# Design review: a minibinder for a Planctomycetota oxidoreductase domain protein

The target was a pyruvate/ketoisovalerate oxidoreductase catalytic domain-containing protein from Planctomycetota.

Target sequence: MDNETNILIAGFGGQGVILAGNVLAYACIDAGKNVCAMASYGAEVRGGTAKGLISISDHEIDSPIIEQVNLAIIMNGPSFIEYAHTIRPGSPTIINSSMIDMSMLKKTSLDIVSIDATNLAIKMGNIKVANIIMLGTMIKKTDLLEPQSIFNGMKRAFSKSKKGLYYINEIAFRAGYELI

Starting binder sequence: MYFLYVNSPNITVMVRSSEKHDKPFSKKFLEELRELLKKNVKEFKKITVEELEELVKKGKDEKVLNFPN

In silico complex, binder last:
């Protein structure tokens, strides 16, 4: 069977889309999987959208080019509008209800999991961890990776900073993981 | 182990194999990766698929190739 997972993480610039993609990529490496991860946001400066596309497989990856995904994290309404068509029907799709009007989701073919991630991040005292809260929910929903691999991935993604960034993001991941 | 991590203004690409796989990426994958890099990163405009394969095989873990312009 095809066990390749093709993942989209989409949001505004500044919502940590690139960082979440890097954490996930390093987590996959920790779990012994082959990975190809790409991110882009060039022309989307000043609050435009950004996306990360990650392919993961226990086997050979045939192409670095991802045209459709079977798992997604969507951080806001504009990103949903822009990218929802690339998500295969029935695919788990984690939605940040803090920034998305839930009425636009009533007629979707996607397997929606909705969490109030930005508001939760604000209550935790750091709006910037909403991306990791979303990642936590995605891992709980899919069981794609053990949480420990995510924590190991964070250590690699944050290696340039010796501040307490790892600690708050581990708490954020666990908070998202426990929401469902 | 295969590893390549390219950071540039237009794209960031990371490719890494598990140590447990003897054929983690096909020749087709490498050809398509070459075209992607040629299109988006000027330092790769003339790279051959053979040069790219060698670069990925010689990749050092955690070594990011940064092309800021």
């Amino acid at each position: 069977m095809d066990n390749e997972t093709n993942i989209l993480i989409a949001g505004f610039g500044g919502q940590g889309v690139i960082l979440a993609g890097n954490v996930l990529a390093y987590a996959c490496i920790d779990a012994g999987k082959n990975v190809c991860a790409m991110a882009s946001y060039g022309a989307e400066v000043r609050g435009g959208t950004a996306k990360g596309l990650i392919s993961i497989s226990d086997h050979e990856i045939d192409s670095p080019i991802i045209e459709q995904v079977n798992l997604a994290i969507i951080m806001n309404g504009p990103s949903f509008i822009e990218y929802a068509h690339t998500i295969r029907p029935g695919s788990p799709t984690i939605i940040n209800s803090s920034m998305i009007d839930m009425s636009m989701l009533k007629k979707t073919s996607l397997d929606i999991v909705s969490i109030d991630a930005t508001n939760l991040a604000i209550k935790m005292g750091n709006i910037k961890v909403a991306n990791i809260i979303m990642l936590g929910t995605m891992i709980k929903k899919t069981d794609l990776l053990e949480p420990q691999s995510i924590f190991n991935g964070m250590k690699r993604a944050f290696s340039k900073s010796k501040k307490g960034l790892y600690y708050i993001n581990e708490i954020a991941f666990r908070a998202g993981y426990e929401l469902i | 182990m295969y590893f390549l991590y390219v950071n540039s203004p237009n794209i960031t690409v990371m490719v890494r194999s598990s140590e447990k796989h003897d054929k983690p990426f096909s020749k087709k994958f490498l050809e398509e990766l070459r075209e992607l890099l040629k299109k988006n990163v000027k330092e790769f405009k003339k790279i051959t698929v053979e040069e790219l394969e060698e670069l990925v095989k010689k990749g050092k873990d955690e070594k990011v190739l940064n092309f800021p312009n």

All structures and outcomes below were predicted by computation, and none was tested by experiment.

## 1. Y5K and S18L

Introduced into the starting binder, Y5K and S18L were a predicted improvement for binding, and this variant became the reference, the design to build on and compare against. Lys5, on the binder's first strand, only grazed target Asn22 and Tyr26, as the tyrosine had. In a loop, Leu18 rested against target Gly32, giving up serine's hydrogen bond to that backbone and its contact with target Lys33. These contacts did not explain the gain.

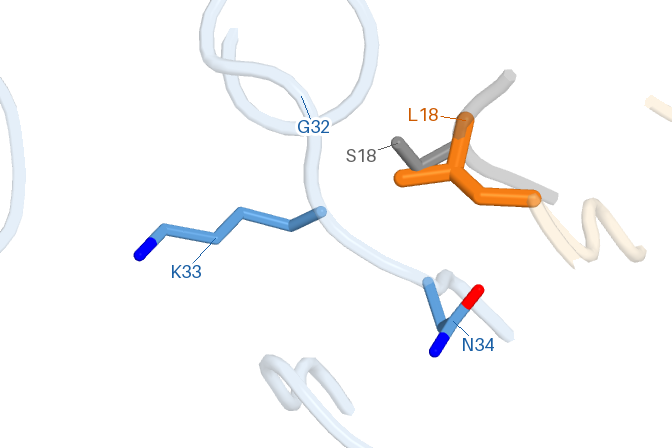
S18L, with the old side chain in gray, the new one in orange, and target Gly32, Lys33 and Asn34 in blue. These views use one predicted model apiece and draw its polar contacts as dashes; the discussion ignores those that don't recur across predictions.

## 2. M14F and E62R

Against the reference, M14F with E62R likely lost heavily on binding and was dropped. Met14, on the binder's second strand, had lain against target helix residues Ala25 and Tyr26, while Glu62 had formed a salt bridge with target Arg156. The variant could not be placed reliably on the target. A rigid ring may have crowded the helix, and Arg62 may have repelled Arg156.

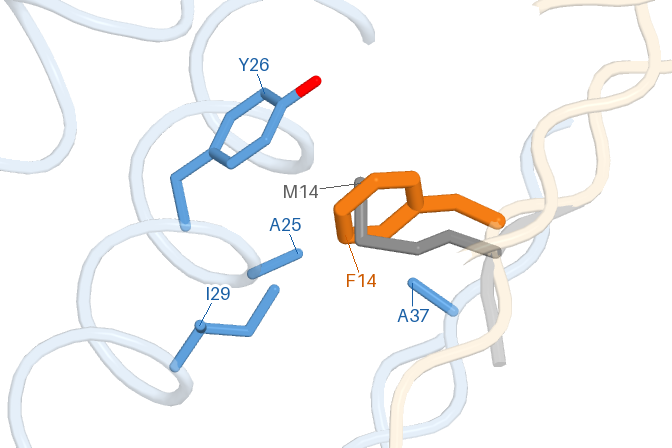
M14F beside target Ala25, Tyr26, Ile29 and Ala37.

## 3. T12M and S26H

With T12M and S26H in place, the binder was predicted to bind far more loosely, so the reference stood. Thr12 had paired its backbone with target Ala39, and loop residue Ser26 had only skimmed target Glu60 and Asp62. No dependable model of the complex emerged. Threonine favors strands, so its loss may have weakened the pairing.

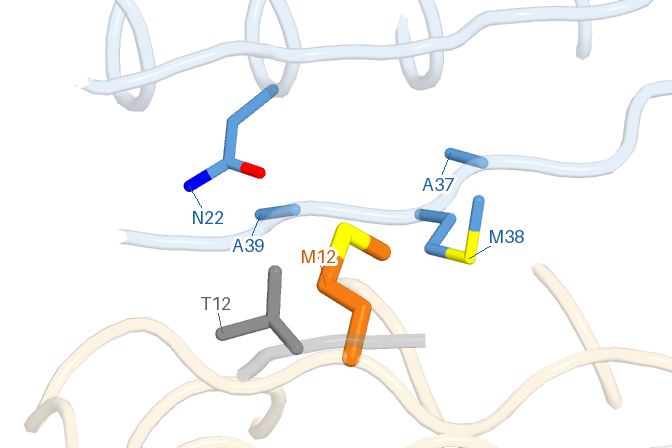
T12M near target Asn22, Ala37, Met38 and Ala39.

## 4. R16A and L36I

R16A and L36I yielded a binder expected to grip the target more firmly, and both swaps were carried forward. Ala16 kept arginine's contact with target Ile29 and its backbone pairing with Val35, losing the hydrogen bond to the Ile29 backbone. On the binder's first helix, Ile36 reached target Pro64 as well as Met38, although binder Leu33 slipped off Pro64. Binder Phe3, Val13 and Ser17 gained contacts with target Tyr26, Met38 and Asn34, respectively, suggesting that the sheet had settled closer.

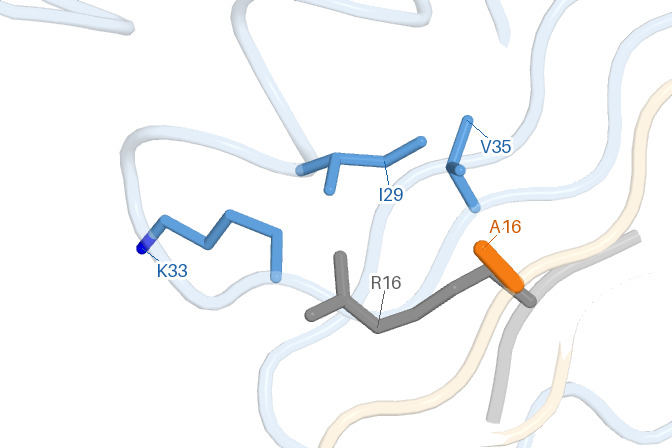
R16A beside target Ile29, Lys33 and Val35.

## 5. A16I and E19F

Introduced together, A16I and E19F were a predicted setback for binding and were not kept. Ile16 added packing against target Val35, while Phe19 lost glutamate's faint contact with target Asp58. Binder Val15 and Phe29 came away from target Cys36, and Ser17 lost its hydrogen bond to target Asn34. The branched side chain at position 16 may have displaced its neighbors.

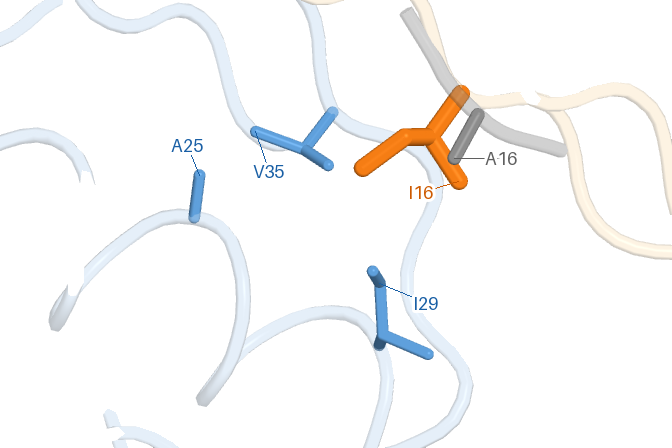
A16I with target Ala25, Ile29 and Val35.

## 6. I11F and V13M

Against the reference, I11F with V13M likely won on binding, and the variant took its place. Ile11 had only brushed target Met38 and Ala39, whereas Phe11 packed against Met38, which Met13 also touched, as valine had. The backbones of binder Pro9 and Asn10 gained hydrogen bonds to target Tyr41, and Leu33 returned to target Pro64. Fuller hydrophobic cover of Met38 was a plausible reason, though neither swap was tried alone.

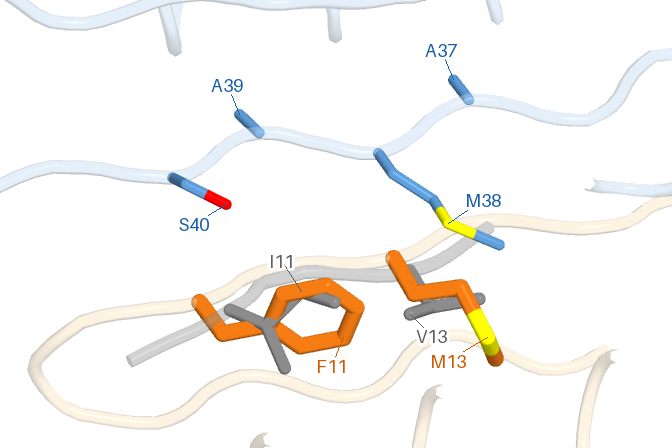
I11F and V13M along target Ala37, Met38, Ala39 and Ser40.

## 7. A16Y and K20R

Once A16Y and K20R were made, the binder was modelled as binding more loosely, and both were set aside. Tyr16 kept alanine's contacts and also reached target Lys33, while neither residue at position 20 engaged the target steadily. Binder Ser8 and Pro9 lost their backbone hydrogen bonds to target Tyr41. Bulk at position 16 was again the more plausible cause.

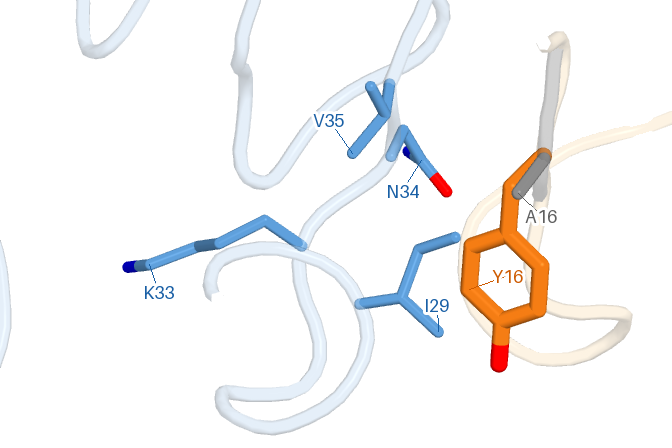
A16Y beside target Ile29, Lys33, Asn34 and Val35.

## 8. N10F and L18S

N10F and L18S yielded a binder predicted to grip about as firmly as the reference, which stayed unchanged. Phe10 retained asparagine's backbone pairing with target Tyr41 and added packing against it. Ser18 made only glancing contact with target Gly32 and Asn34, both of which leucine had engaged, and binder Ser8 and Pro9 lost their bonds to Tyr41. Gains and losses may have cancelled.

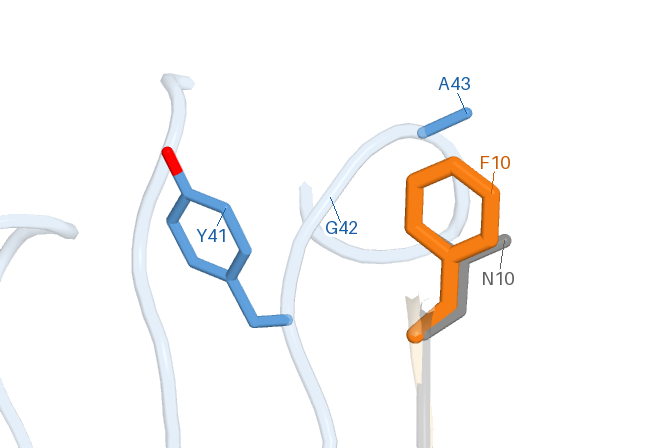
N10F near target Tyr41, Gly42 and Ala43.

## 9. S26N and L33E

Introduced into the reference, S26N and L33E were a large predicted setback for binding and were discarded. The Ser26 backbone had hydrogen-bonded to target Glu60, and Leu33, on the first helix, had leaned on target Pro64. The variant's position on the target was too uncertain to assign contacts. Burying a carboxylate against a nonpolar proline ring would be costly, although Asn26 could also have contributed.

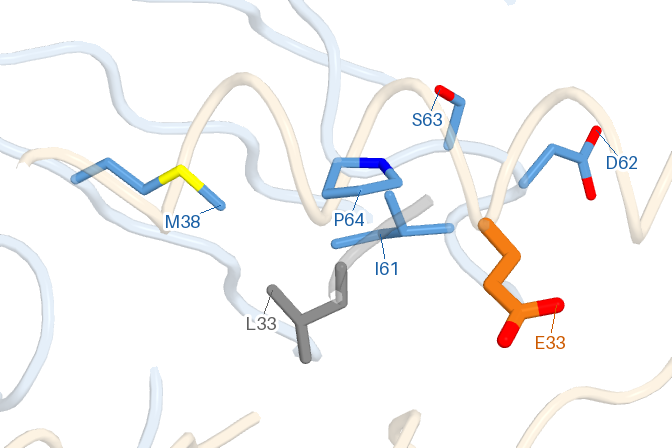
L33E, laid onto the reference's pose, with target Met38, Ile61, Asp62, Ser63 and Pro64.

## 10. K5E and L18S

Against the reference, K5E with L18S likely tied on binding and was not adopted. Glu5 formed a hydrogen bond to target Tyr26, which lysine had hardly reached. Ser18 stayed against target Gly32 but lost the backbone bond to Asn34. Binder His21 picked up target Asn34 and Asp58, while Ser8 and Pro9 let go of target Tyr41. The exchange of polar contacts apparently brought no net benefit.

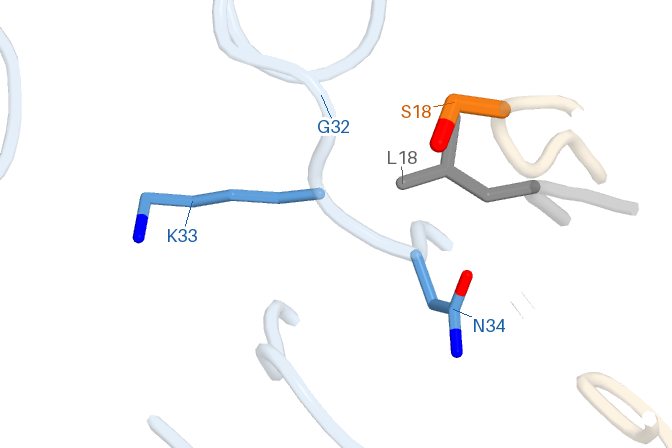
L18S beside target Gly32, Lys33 and Asn34.

## 11. N10S and K28Y

With N10S and K28Y, the binder was expected to bind far more loosely, and neither swap was retained. Asn10 had paired with target Tyr41 through its backbone, and helix residue Lys28 had sat at the fringe of target Asp62 and Ser63. No trustworthy arrangement of the complex was found. The old contacts did not account for so large a loss.

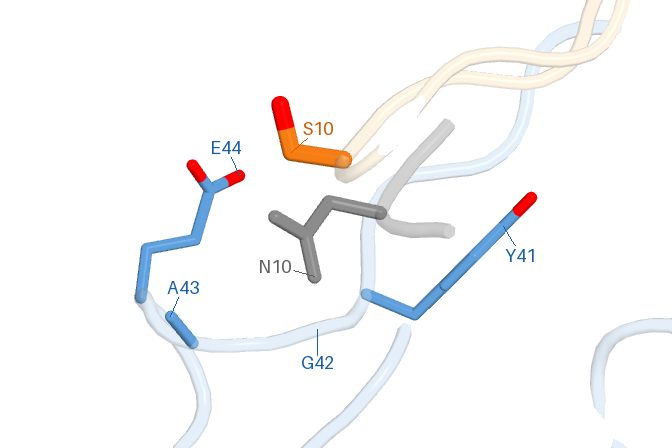
N10S near target Tyr41, Gly42, Ala43 and Glu44.

## 12. N10W and L18S

N10W and L18S yielded a binder predicted to grip more firmly, and it became the reference. Trp10 kept the backbone pairing with target Tyr41 and also packed against it. Ser18 kept leucine's contacts and restored the hydrogen bond to the target Gly32 backbone, while binder Pro24 and Phe25 engaged target Ile61. Variant 8 differed only in having Phe10 and had tied, which pointed to tryptophan, perhaps because its larger ring covered Tyr41 better.

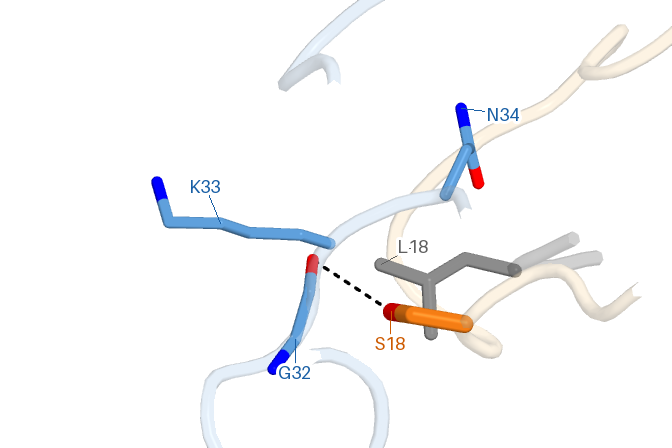
L18S with target Gly32, Lys33 and Asn34.

## 13. M13V and H21F

Introduced into this binder, M13V and H21F were a computed setback for binding and were left behind. Val13 still touched target Met38, and Phe21 lay against target Asn34, Asp58 and His59, which histidine had only grazed. However, binder Pro24 lost its backbone pairing with target Ile61, and Leu33 left target Pro64. Valine may have covered Met38 less fully, or the phenyl ring may have suited its polar surroundings poorly.

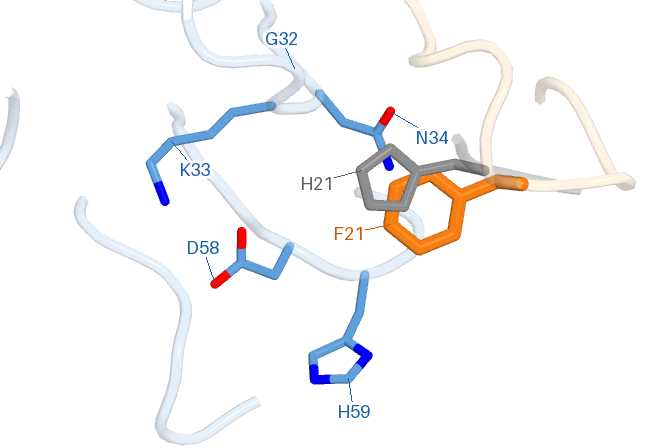
H21F among target Gly32, Lys33, Asn34, Asp58 and His59.

## 14. A16K and P24N

Against the reference, A16K with P24N likely lost on binding by a wide margin and was rejected. Lys16 preserved alanine's contacts, but Asn24 lost proline's backbone pairing with target Ile61 and merely brushed Glu60. Binder Phe3 also left target Tyr26 and Ile29. A long side chain may have lifted the sheet, while removing proline may have slackened the loop.

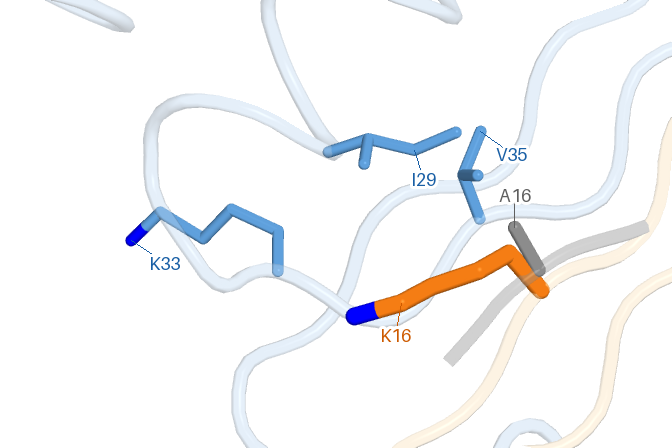
A16K beside target Ile29, Lys33 and Val35.

## 15. M14I and S17N

Once M14I and S17N were made, the binder was predicted to bind much as before, so the reference remained. Ile14 kept methionine's contacts and added target Asn22, while Asn17, like serine, scarcely met target Asn34. Binder Lys5 and Thr12 gained contacts with target Tyr26 and Ile18, respectively, but Pro24 and Phe25 released target Ile61. Position 14 appeared to tolerate another aliphatic residue of similar size.

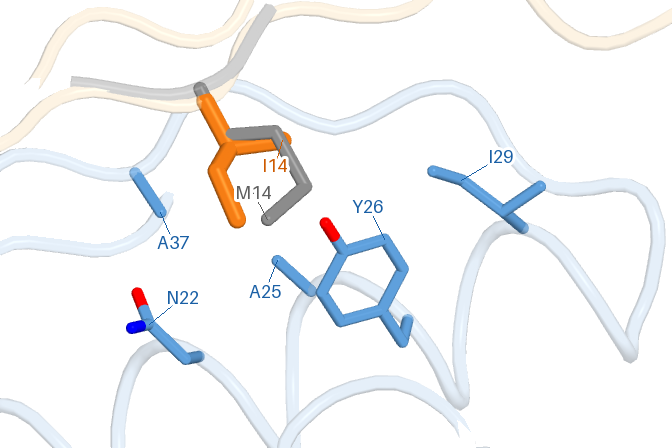
M14I with target Asn22, Ala25, Tyr26, Ile29 and Ala37.

## 16. M14F and S18Y

M14F and S18Y yielded a binder expected to grip far less firmly, and both were dropped. Phe14 added target Ile29 to methionine's contacts, and Tyr18 lost serine's hydrogen bond to the target Gly32 backbone. Binder Pro24 and Phe25 parted from target Ile61, but that had also happened in the preceding tie. Both variants containing Phe14 fared very poorly, suggesting that its ring fitted badly against the target helix, although it was never isolated.

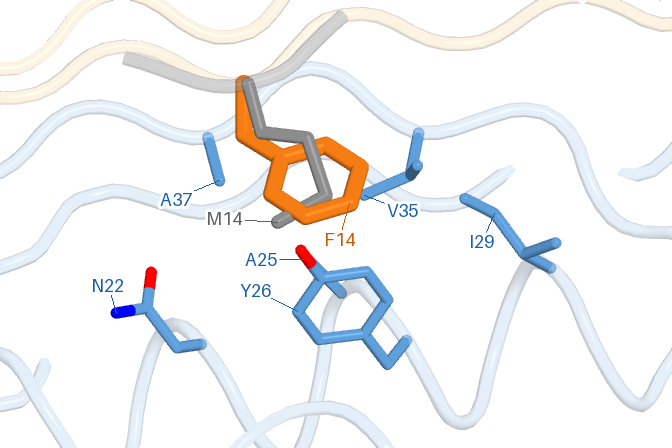
M14F among target Asn22, Ala25, Tyr26, Ile29, Val35 and Ala37.

## 17. F25R and E62L

Introduced into the reference, F25R and E62L were a predicted setback for binding and were not carried forward. Arg25 hardly reached target Ile61, where phenylalanine had packed. Leu62 touched target Tyr26 but gave up the salt bridge to Arg156. Binder Phe3 left the target helix, and Pro24 lost its pairing with Ile61. The lost hydrophobic packing, the lost charge pair or both could have been responsible.

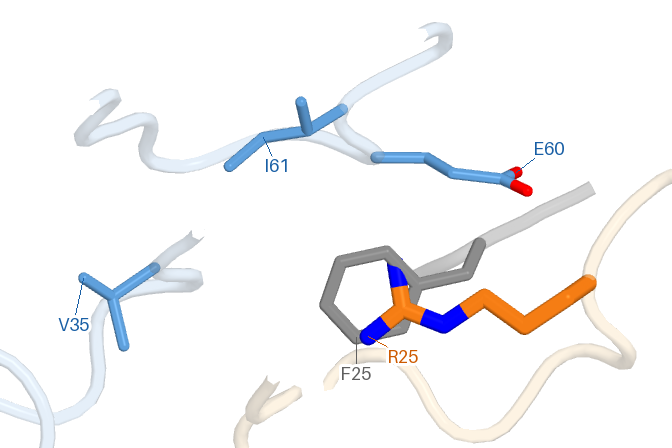
F25R near target Val35, Glu60 and Ile61.

## 18. T12F and P24F

Against the reference, T12F with P24F likely lost badly on binding and was discarded. Phe12 kept threonine's backbone pairing with target Ala39 and spread over Ile18, Asn22 and Ala37 to Ala39. Phe24 lay against target Asn34 and Ile61 but lacked proline's backbone bond. Binder Val15, Phe25 and Ser26 lost their respective contacts with target Cys36, Ile61 and Glu60. The rings seemed to make their contacts at the expense of the surrounding fit.

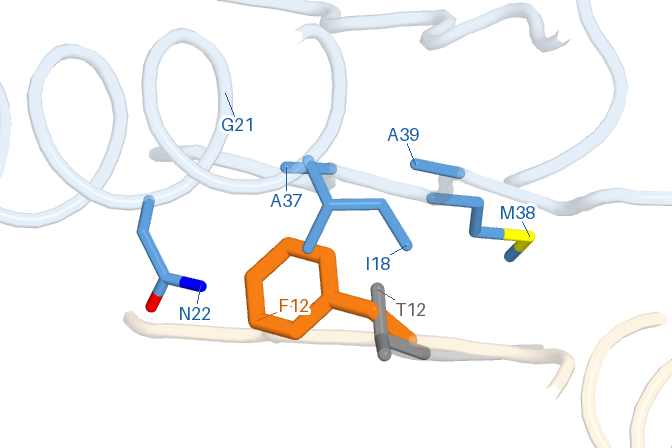
T12F among target Ile18, Gly21, Asn22, Ala37, Met38 and Ala39.

## The resulting design

Variant 12 was the best overall, with predicted binding far better than that of the start. It carried Y5K, N10W, I11F, V13M, R16A and L36I, with position 18 back at serine, and its interface was modelled with confidence.

Final binder sequence: MYFLKVNSPWFTMMVASSEKHDKPFSKKFLEELREILKKNVKEFKKITVEELEELVKKGKDEKVLNFPN

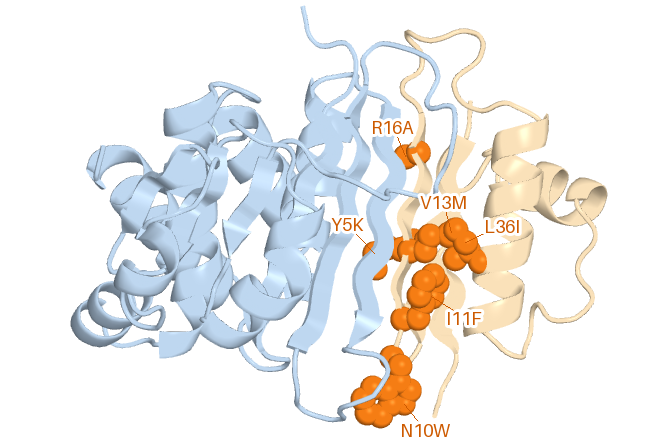
The final complex, with the target in pale blue, the binder in pale orange, and side chains that differ from the start as orange spheres.

## What this target wants from a binder

The predictions favored a binder strand paired along the target's own, with the backbones of binder positions 10, 12, 14 and 16 bonded to target Tyr41, Ala39, Ala37 and Val35. They favored tryptophan at position 10 against target Tyr41, and a hydrophobic group of Phe11, Met13 and Ile36 around target Met38. Toward the target helix, modest side chains did best: threonine at 12, methionine or isoleucine at 14, and alanine at 16, with binder Phe3 covering target Tyr26 and Ile29.

Beyond the strand, the favored design held target Ile61 with Pro24 and Phe25, and target Pro64 with Phe29, Glu32, Leu33 and Ile36. Binder Ser18 hydrogen-bonded to target Gly32 and Asn34, and acidic Glu62 paired with target Arg156.

The predictions disfavored variants with bulk at binder position 12 or 16, phenylalanine at 14, a charge at 25 or 33, or a replacement for Pro24 or Glu62. Because swaps came in pairs, these preferences remained inferences. Added side-chain contacts were not favored when they came with the loss of the backbone bond to target Ile61.